# A minibinder on a fungal cell wall galactomannoprotein

The surface this binder covers is mostly helical, with exposed hydrophobic side chains set among polar and charged ones. It belongs to a cell wall galactomannoprotein from Ophiocordyceps australis. The binder, 64 residues long, meets it with two helices and their neighbouring loops.

Target: MKFFSQLTAVCLATGAYAAALVPRDAQTIKDVLGRVQGGVDNLDGTVKQFNGDVGPILSSADSLVATIRTGSDDVRNTAPVTDLNDAFSILGPVDELKQHVRTLADDFNAKKNDVSSAKQCGTTRGKLDDIGTNTKTLIDLIVSKVPPSTQGIARDRGKQITDILDEVKANYAADKCVDA

Starting design: NHEPEAPTKNDTPRQRERKLARADIWYMELYLELNKDKPSEAERQHVEQLKRDKEAEFRAKFGQ

In silico complex, binder last:
Amino acid sequence: MKFFSQLTAVCLATGAYAAALVPRDAQTIKDVLGRVQGGVDNLDGTVKQFNGDVGPILSSADSLVATIRTGSDDVRNTAPVTDLNDAFSILGPVDELKQHVRTLADDFNAKKNDVSSAKQCGTTRGKLDDIGTNTKTLIDLIVSKVPPSTQGIARDRGKQITDILDEVKANYAADKCVDA
Amino acid sequence: NHEPEAPTKNDTPRQRERKLARADIWYMELYLELNKDKPSEAERQHVEQLKRDKEAEFRAKFGQ
Repeated sequence: MKFFSQLTAVCLATGAYAAALVPRDAQTIKDVLGRVQGGVDNLDGTVKQFNGDVGPILSSADSLVATIRTGSDDVRNTAPVTDLNDAFSILGPVDELKQHVRTLADDFNAKKNDVSSAKQCGTTRGKLDDIGTNTKTLIDLIVSKVPPSTQGIARDRGKQITDILDEVKANYAADKCVDA
Repeated sequence: NHEPEAPTKNDTPRQRERKLARADIWYMELYLELNKDKPSEAERQHVEQLKRDKEAEFRAKFGQ
């Protein structure tokens, strides 16, 4: 159906303009990015409040992974984004998510010695690996949904997120985070 | 062309909107630079028009 591509934008002098009739593929992707960002912020809150009990960190990490997986399913099921304006509108939210992931990574790095003292290096490393792996899958899916001419840009911006996650996971590697 | 500042937790909704609008313009500029030899002339003209329209909208909403 092409009404969200041309005809409904023209003929919607009525109060029921097409934007209310059909979910847009770009909006689905932006909504997913927003939900993942919320999960990142929730996990960050538990990392900042870490008091020796890793339970909240592990629970919020699991919730974030679930959010990323559900979001990946949503992106997989959306139609490709063909409108260049819509494609450009996804990239700011990717950069926004990157900033929140940077904050999370910094807070994990700041808590490494406390995690070591709690003897939770391996457990935490496993959650960081789960988050990184699932985030990479989501980014690859988003890139696959944008026009080919924008895929290089989208891939570069998404890679900046996965690079941050790889860096914090490496800081928790077995030789860098040793249980005290 | 400075890479746009991403929204942060401390931004108001209007500050976030401004930063995202600036980001859209910046990505259109980046697209035109990276694809100056590749996209069809029609596609290039389309993105140039999108950029001009977004710039006009930005000026109207945010005053520059």

Every structure and outcome here is a computational prediction, and none has been checked by experiment. Each step makes one or more substitutions in the working design, the best so far, and is compared with it.

## The first helix and the leading loop

Q: Binder L20, in the first helix, rests on target G92 and P93, while binder K54, in the second, grazes target N85. Is L20->V + K54->E likely to strengthen binding?

A: No, it probably weakens it greatly, and the starting design stays. V20 has no stable contact, while E54 forms a salt bridge with target K2. Glycine leaves an open patch on a helix, and valine may be too short to reach it, although either substitution could be responsible.

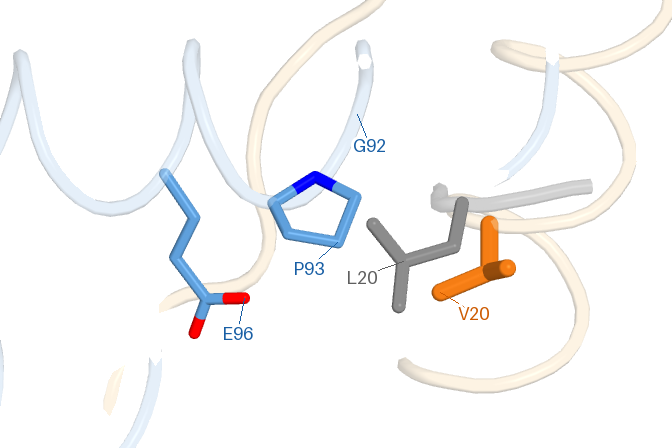
L20->V beside target G92, P93 and E96, with the old side chain in gray, the new one in orange and target residues in blue. In every panel, a dashed line is a polar contact in that particular model; a bond that most other predictions lack is treated as absent in the text.

Q: Binder P7, in the leading loop, lies against target E96, and binder Y31, in the first helix, against target F88, S149 and T150. Is the predicted effect of P7->L + Y31->F on affinity enhancing, neutral or detrimental?

A: Detrimental, so the pair is dropped. Both new side chains keep the same partners, but binder A6 loses target D95 and binder L20 loses target P93. A looser loop or the missing tyrosine hydroxyl could account for the decline.

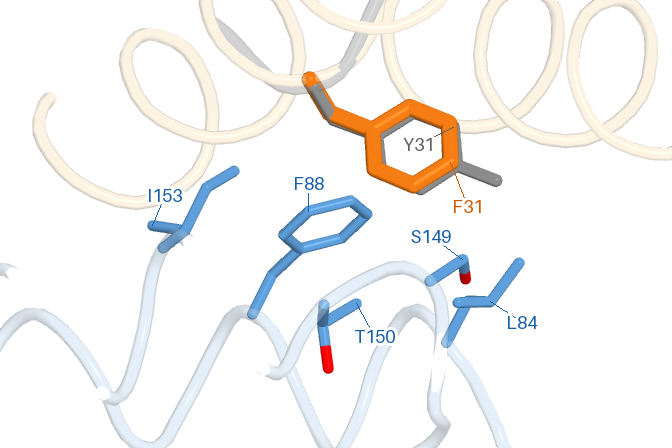
Y31->F among target L84, F88, S149, T150 and I153.

Q: Binder A6, also in the leading loop, touches target D95 and Q99. Is A6->P predicted to reduce affinity?

A: No, it leaves it about as it is, and alanine stays. Proline keeps target D95 and trades Q99 for E96, apparently an even exchange.

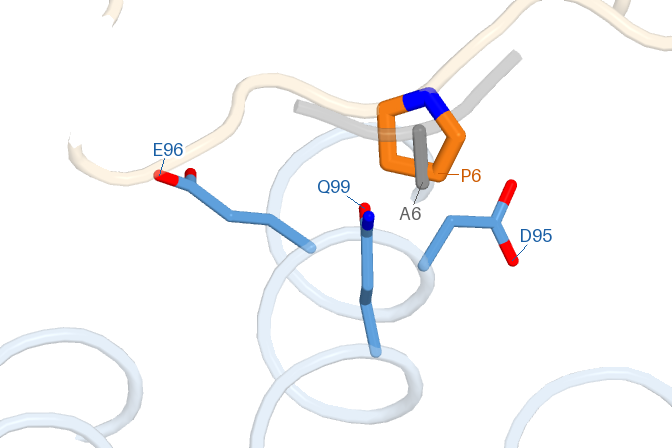
A6->P near target D95, E96 and Q99.

## Where the two helices meet the target

Q: Binder L30, in the first helix, leans on target I153, and binder L50, in the second, on target N85. Might the L30->F + L50->T variant be expected to bind more poorly?

A: Yes, poorer binding is expected, and both leucines stay. F30 still meets target I153, and T50 adds a hydrogen bond to target N85. Among other shifts, binder E43 loses its hydrogen bond to target S149. A new polar contact need not pay off, since it replaces bonds to water, but the two substitutions cannot be separated here.

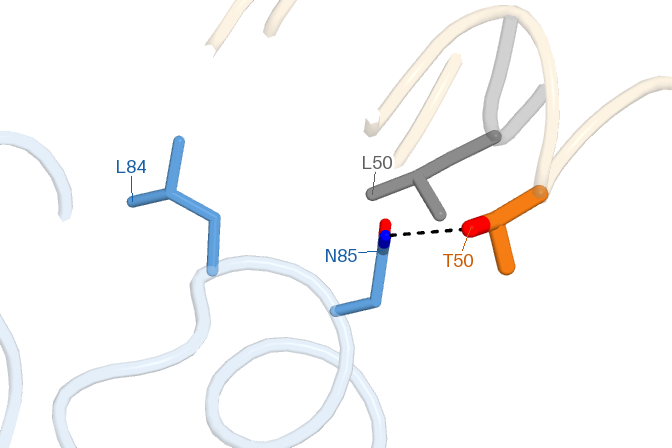
L50->T beside target L84 and N85.

Q: Binder A21, in the first helix, has no lasting target contact, and binder H46, in the second, only brushes target L84. If we introduce A21->M + H46->Y, should we expect the binder to improve?

A: Yes, improvement is expected, and both enter the working design. Neither new side chain holds a stable contact. Binder Y31 gains target L84, while binder L20 loses target P93 and binder E43 its bond to target S149. These contacts do not explain the gain or show which substitution supplies it.

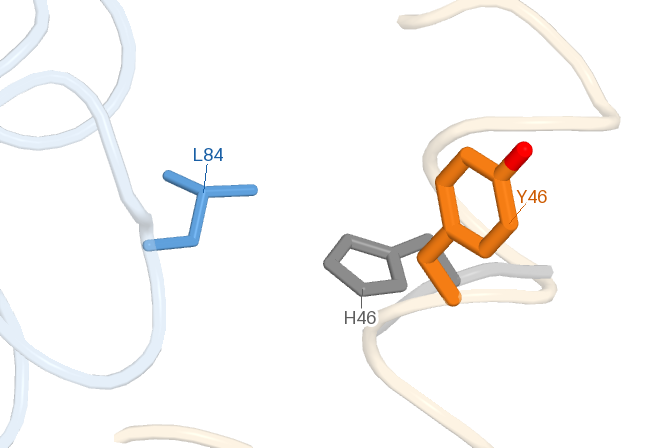
H46->Y near target L84.

Q: Binder L20 now rests on target G92, and binder L50 on target N85. Is L20->T + L50->H likely to strengthen binding?

A: No, it probably weakens it severely, and the pair is discarded. H50 stays against target N85, but T20 loses its hold, and binder R16 no longer packs on target E96. Like valine, threonine is short and branches near the backbone, which suggests that position 20 needs leucine's reach. Neither was tried alone, however.

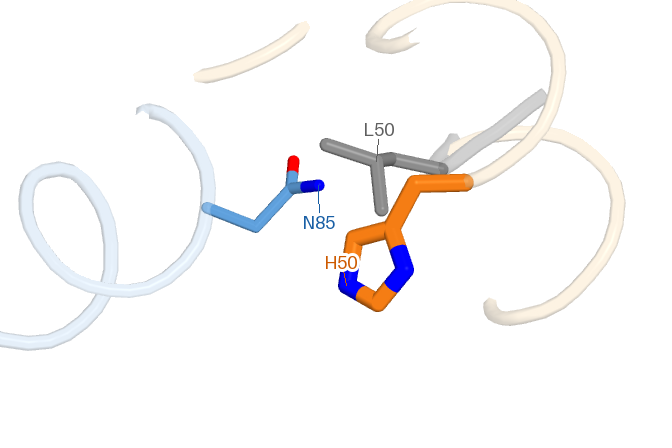
L50->H beside target N85.

## The leading loop and position 50

Q: In the working design, binder A6 touches target D95. Would the modelled effect of A6->P on this background be enhancing, neutral or detrimental?

A: Neutral, so it is not adopted. Proline keeps target D95 and adds Q99, a contact that seems to be worth little.

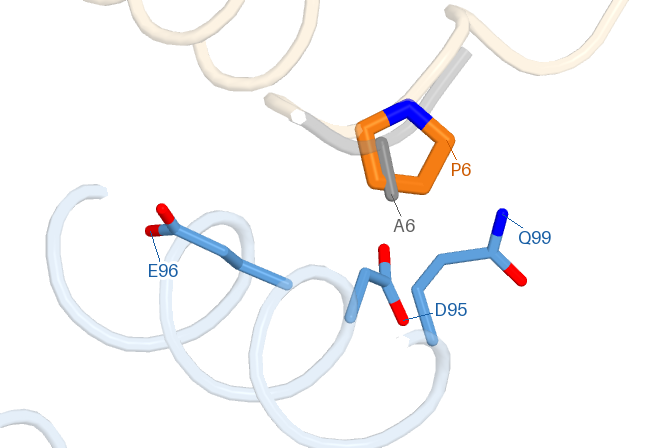
A6->P alongside target D95, E96 and Q99.

Q: Binder L50 lies against target N85. Is L50->Q, on its own, predicted to reduce affinity?

A: Yes, it reduces it, and leucine stays. Glutamine still meets target N85, but binder Y31 loses a hydrogen bond to target S149, and binder K9 comes near the like-charged target K48. Together with the threonine and histidine variants, this suggests that position 50 prefers a nonpolar side chain despite its polar neighbour.

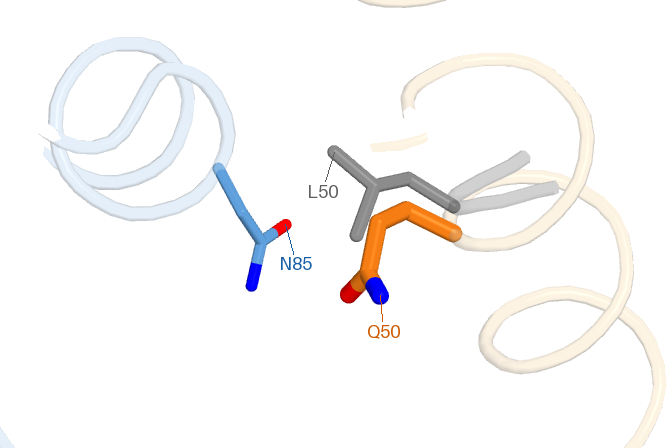
L50->Q beside target N85.

Q: Binder P7 sits on target E96. Might the P7->Q variant be expected to bind more poorly?

A: Yes, weaker binding is expected, and proline is retained. Glutamine keeps target E96 and binder L20 regains target P93, but binder A6 slips off target D95, as it did in the variant with leucine at position 7. Proline's ring restricts the backbone, so it may be holding this loop in place.

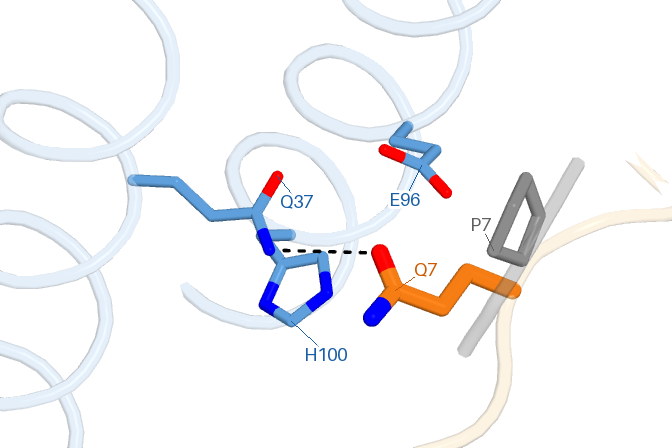
P7->Q near target Q37, E96 and H100.

Q: Binder K9 just reaches target D41 and H100, while binder K36, in the loop between the helices, has no stable target contact. If we introduce K9->I + K36->R, should we expect improvement?

A: No, expect no meaningful change, so the working design stands. I9 brushes the same residues and R36 finds no partner. Both positions appear peripheral.

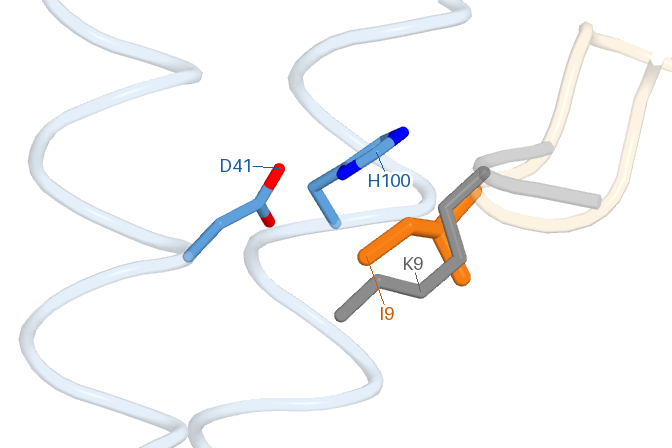
K9->I near target D41 and H100.

## The middle of the first helix

Q: Binder Y27 packs against target L91, D95, I153 and R157 and hydrogen-bonds to D95 and R157, while binder P7 rests on target E96. Is P7->M + Y27->E likely to strengthen binding?

A: No, it probably weakens it drastically, and the pair is dropped. The variant cannot be placed reliably on the target, so its contacts are unknown. Glutamate plausibly fails to replace the ring's packing and brings negative charge near target D95, but losing the proline may contribute too.

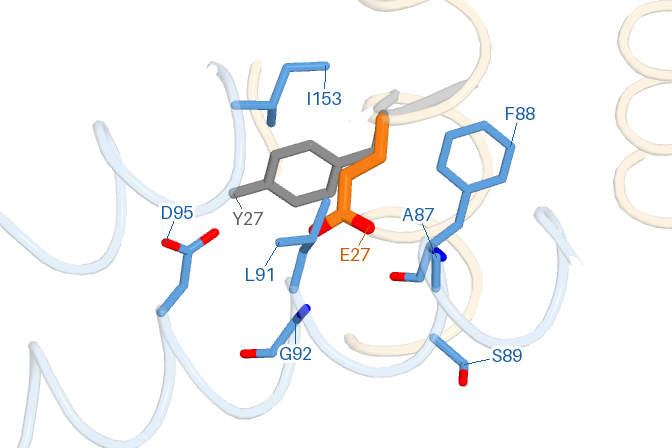
Y27->E, with the variant laid onto the earlier design's pose, near target F88, L91, G92, D95 and I153.

## Around the edges of the interface

Q: Binder E43, early in the second helix, touches target L84. Is the predicted effect of E43->D enhancing, neutral or detrimental?

A: Enhancing, and D43 joins the working design. Aspartate keeps target L84, binder V47 now reaches it too, and binder Y46 meets target D83. The shorter side chain may let the helix settle closer, enough to outweigh binder K9 approaching target K48.

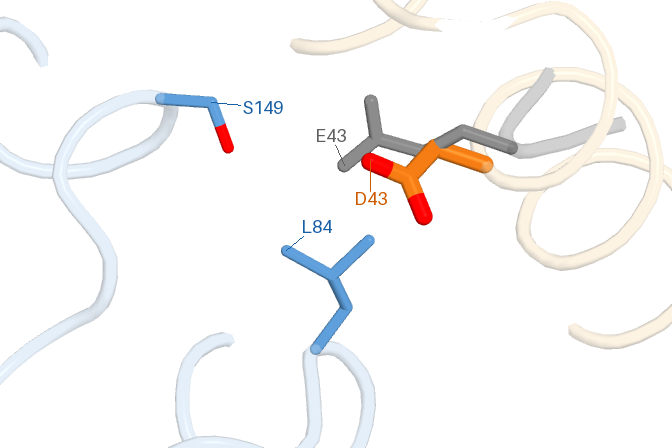
E43->D near target L84 and S149.

Q: Binder A6 still touches target D95. With D43 in place, is A6->P predicted to reduce affinity?

A: No, it again leaves it much the same, and alanine remains. Proline holds the same contact, while binder E3 moves near the like-charged target D95. Either small residue seems to serve here.

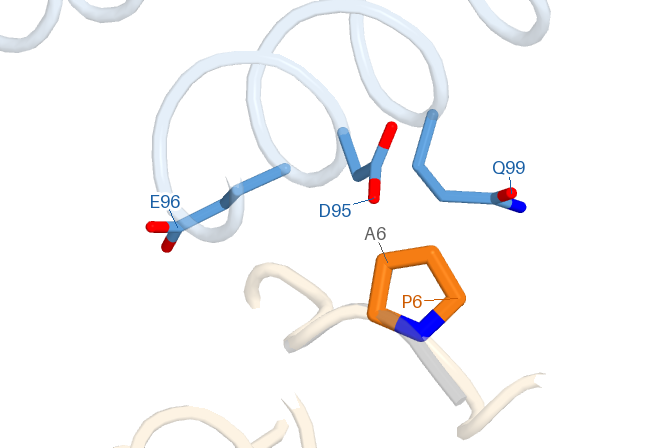
A6->P facing target D95, E96 and Q99.

Q: Binder L34, just past the first helix, packs against target I153. Might the L34->H variant be expected to bind more poorly?

A: No, it should bind better, and H34 is carried forward. Histidine makes no stable target contact, and binder Y46 loses target D83. However, binder Y31 now reaches target I153, and binder N35 hydrogen-bonds to the backbone of target S149. The benefit is probably indirect, with the loop rearranging once leucine is gone.

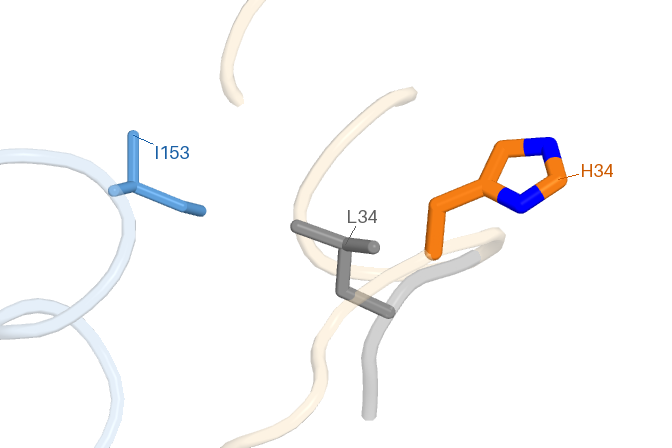
L34->H near target I153.

Q: Binder L50 now touches both target N85 and F88. If we introduce L50->W, should we expect the binder to improve?

A: No, expect a steep decline, so leucine stays. Tryptophan keeps target N85 but loses F88. Its large, rigid ring probably fits badly, suggesting that shape matters here as well as hydrophobicity.

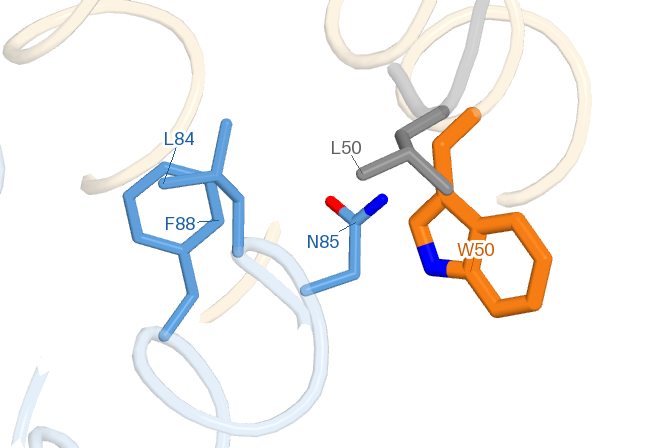
L50->W beside target L84, N85 and F88.

## The interface as a whole

The best design carries A21->M + H46->Y + E43->D + L34->H. It is predicted to bind far better than the starting design, and its interface is modelled with confidence.

Final design: NHEPEAPTKNDTPRQRERKLMRADIWYMELYLEHNKDKPSEADRQYVEQLKRDKEAEFRAKFGQ

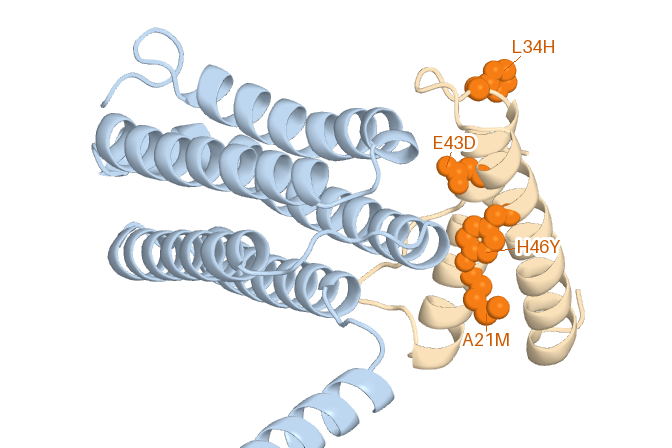
The whole final complex, with the target in pale blue, the binder in pale orange and side chains that differ from the start as orange spheres.

The predictions favor hydrophobic coverage of target L84, F88, L91 and I153, bordered by polar contacts. Binder Y27 and Y31 supply both: their rings pack on this surface, while Y27 hydrogen-bonds to target D95 and R157, and Y31 to target S149. Binder M28, L30 and V47 fill in around them, and binder E3 and R16 form salt bridges with target R157 and E96, respectively.

They also favor leucine at binder position 50, proline at 7, the short aspartate at 43 and histidine over leucine at 34. Leucine at 20 looks important for covering target G92, though that evidence comes only from paired substitutions, as does the support for M21 and Y46. Binder positions 6, 9 and 36 tolerate the changes tried.

The modelled results argue against polar or oversized side chains at binder position 50 and against replacing the proline at 7. Less certainly, they warn against short, branched residues at 20 and an acid in place of the ring at 27.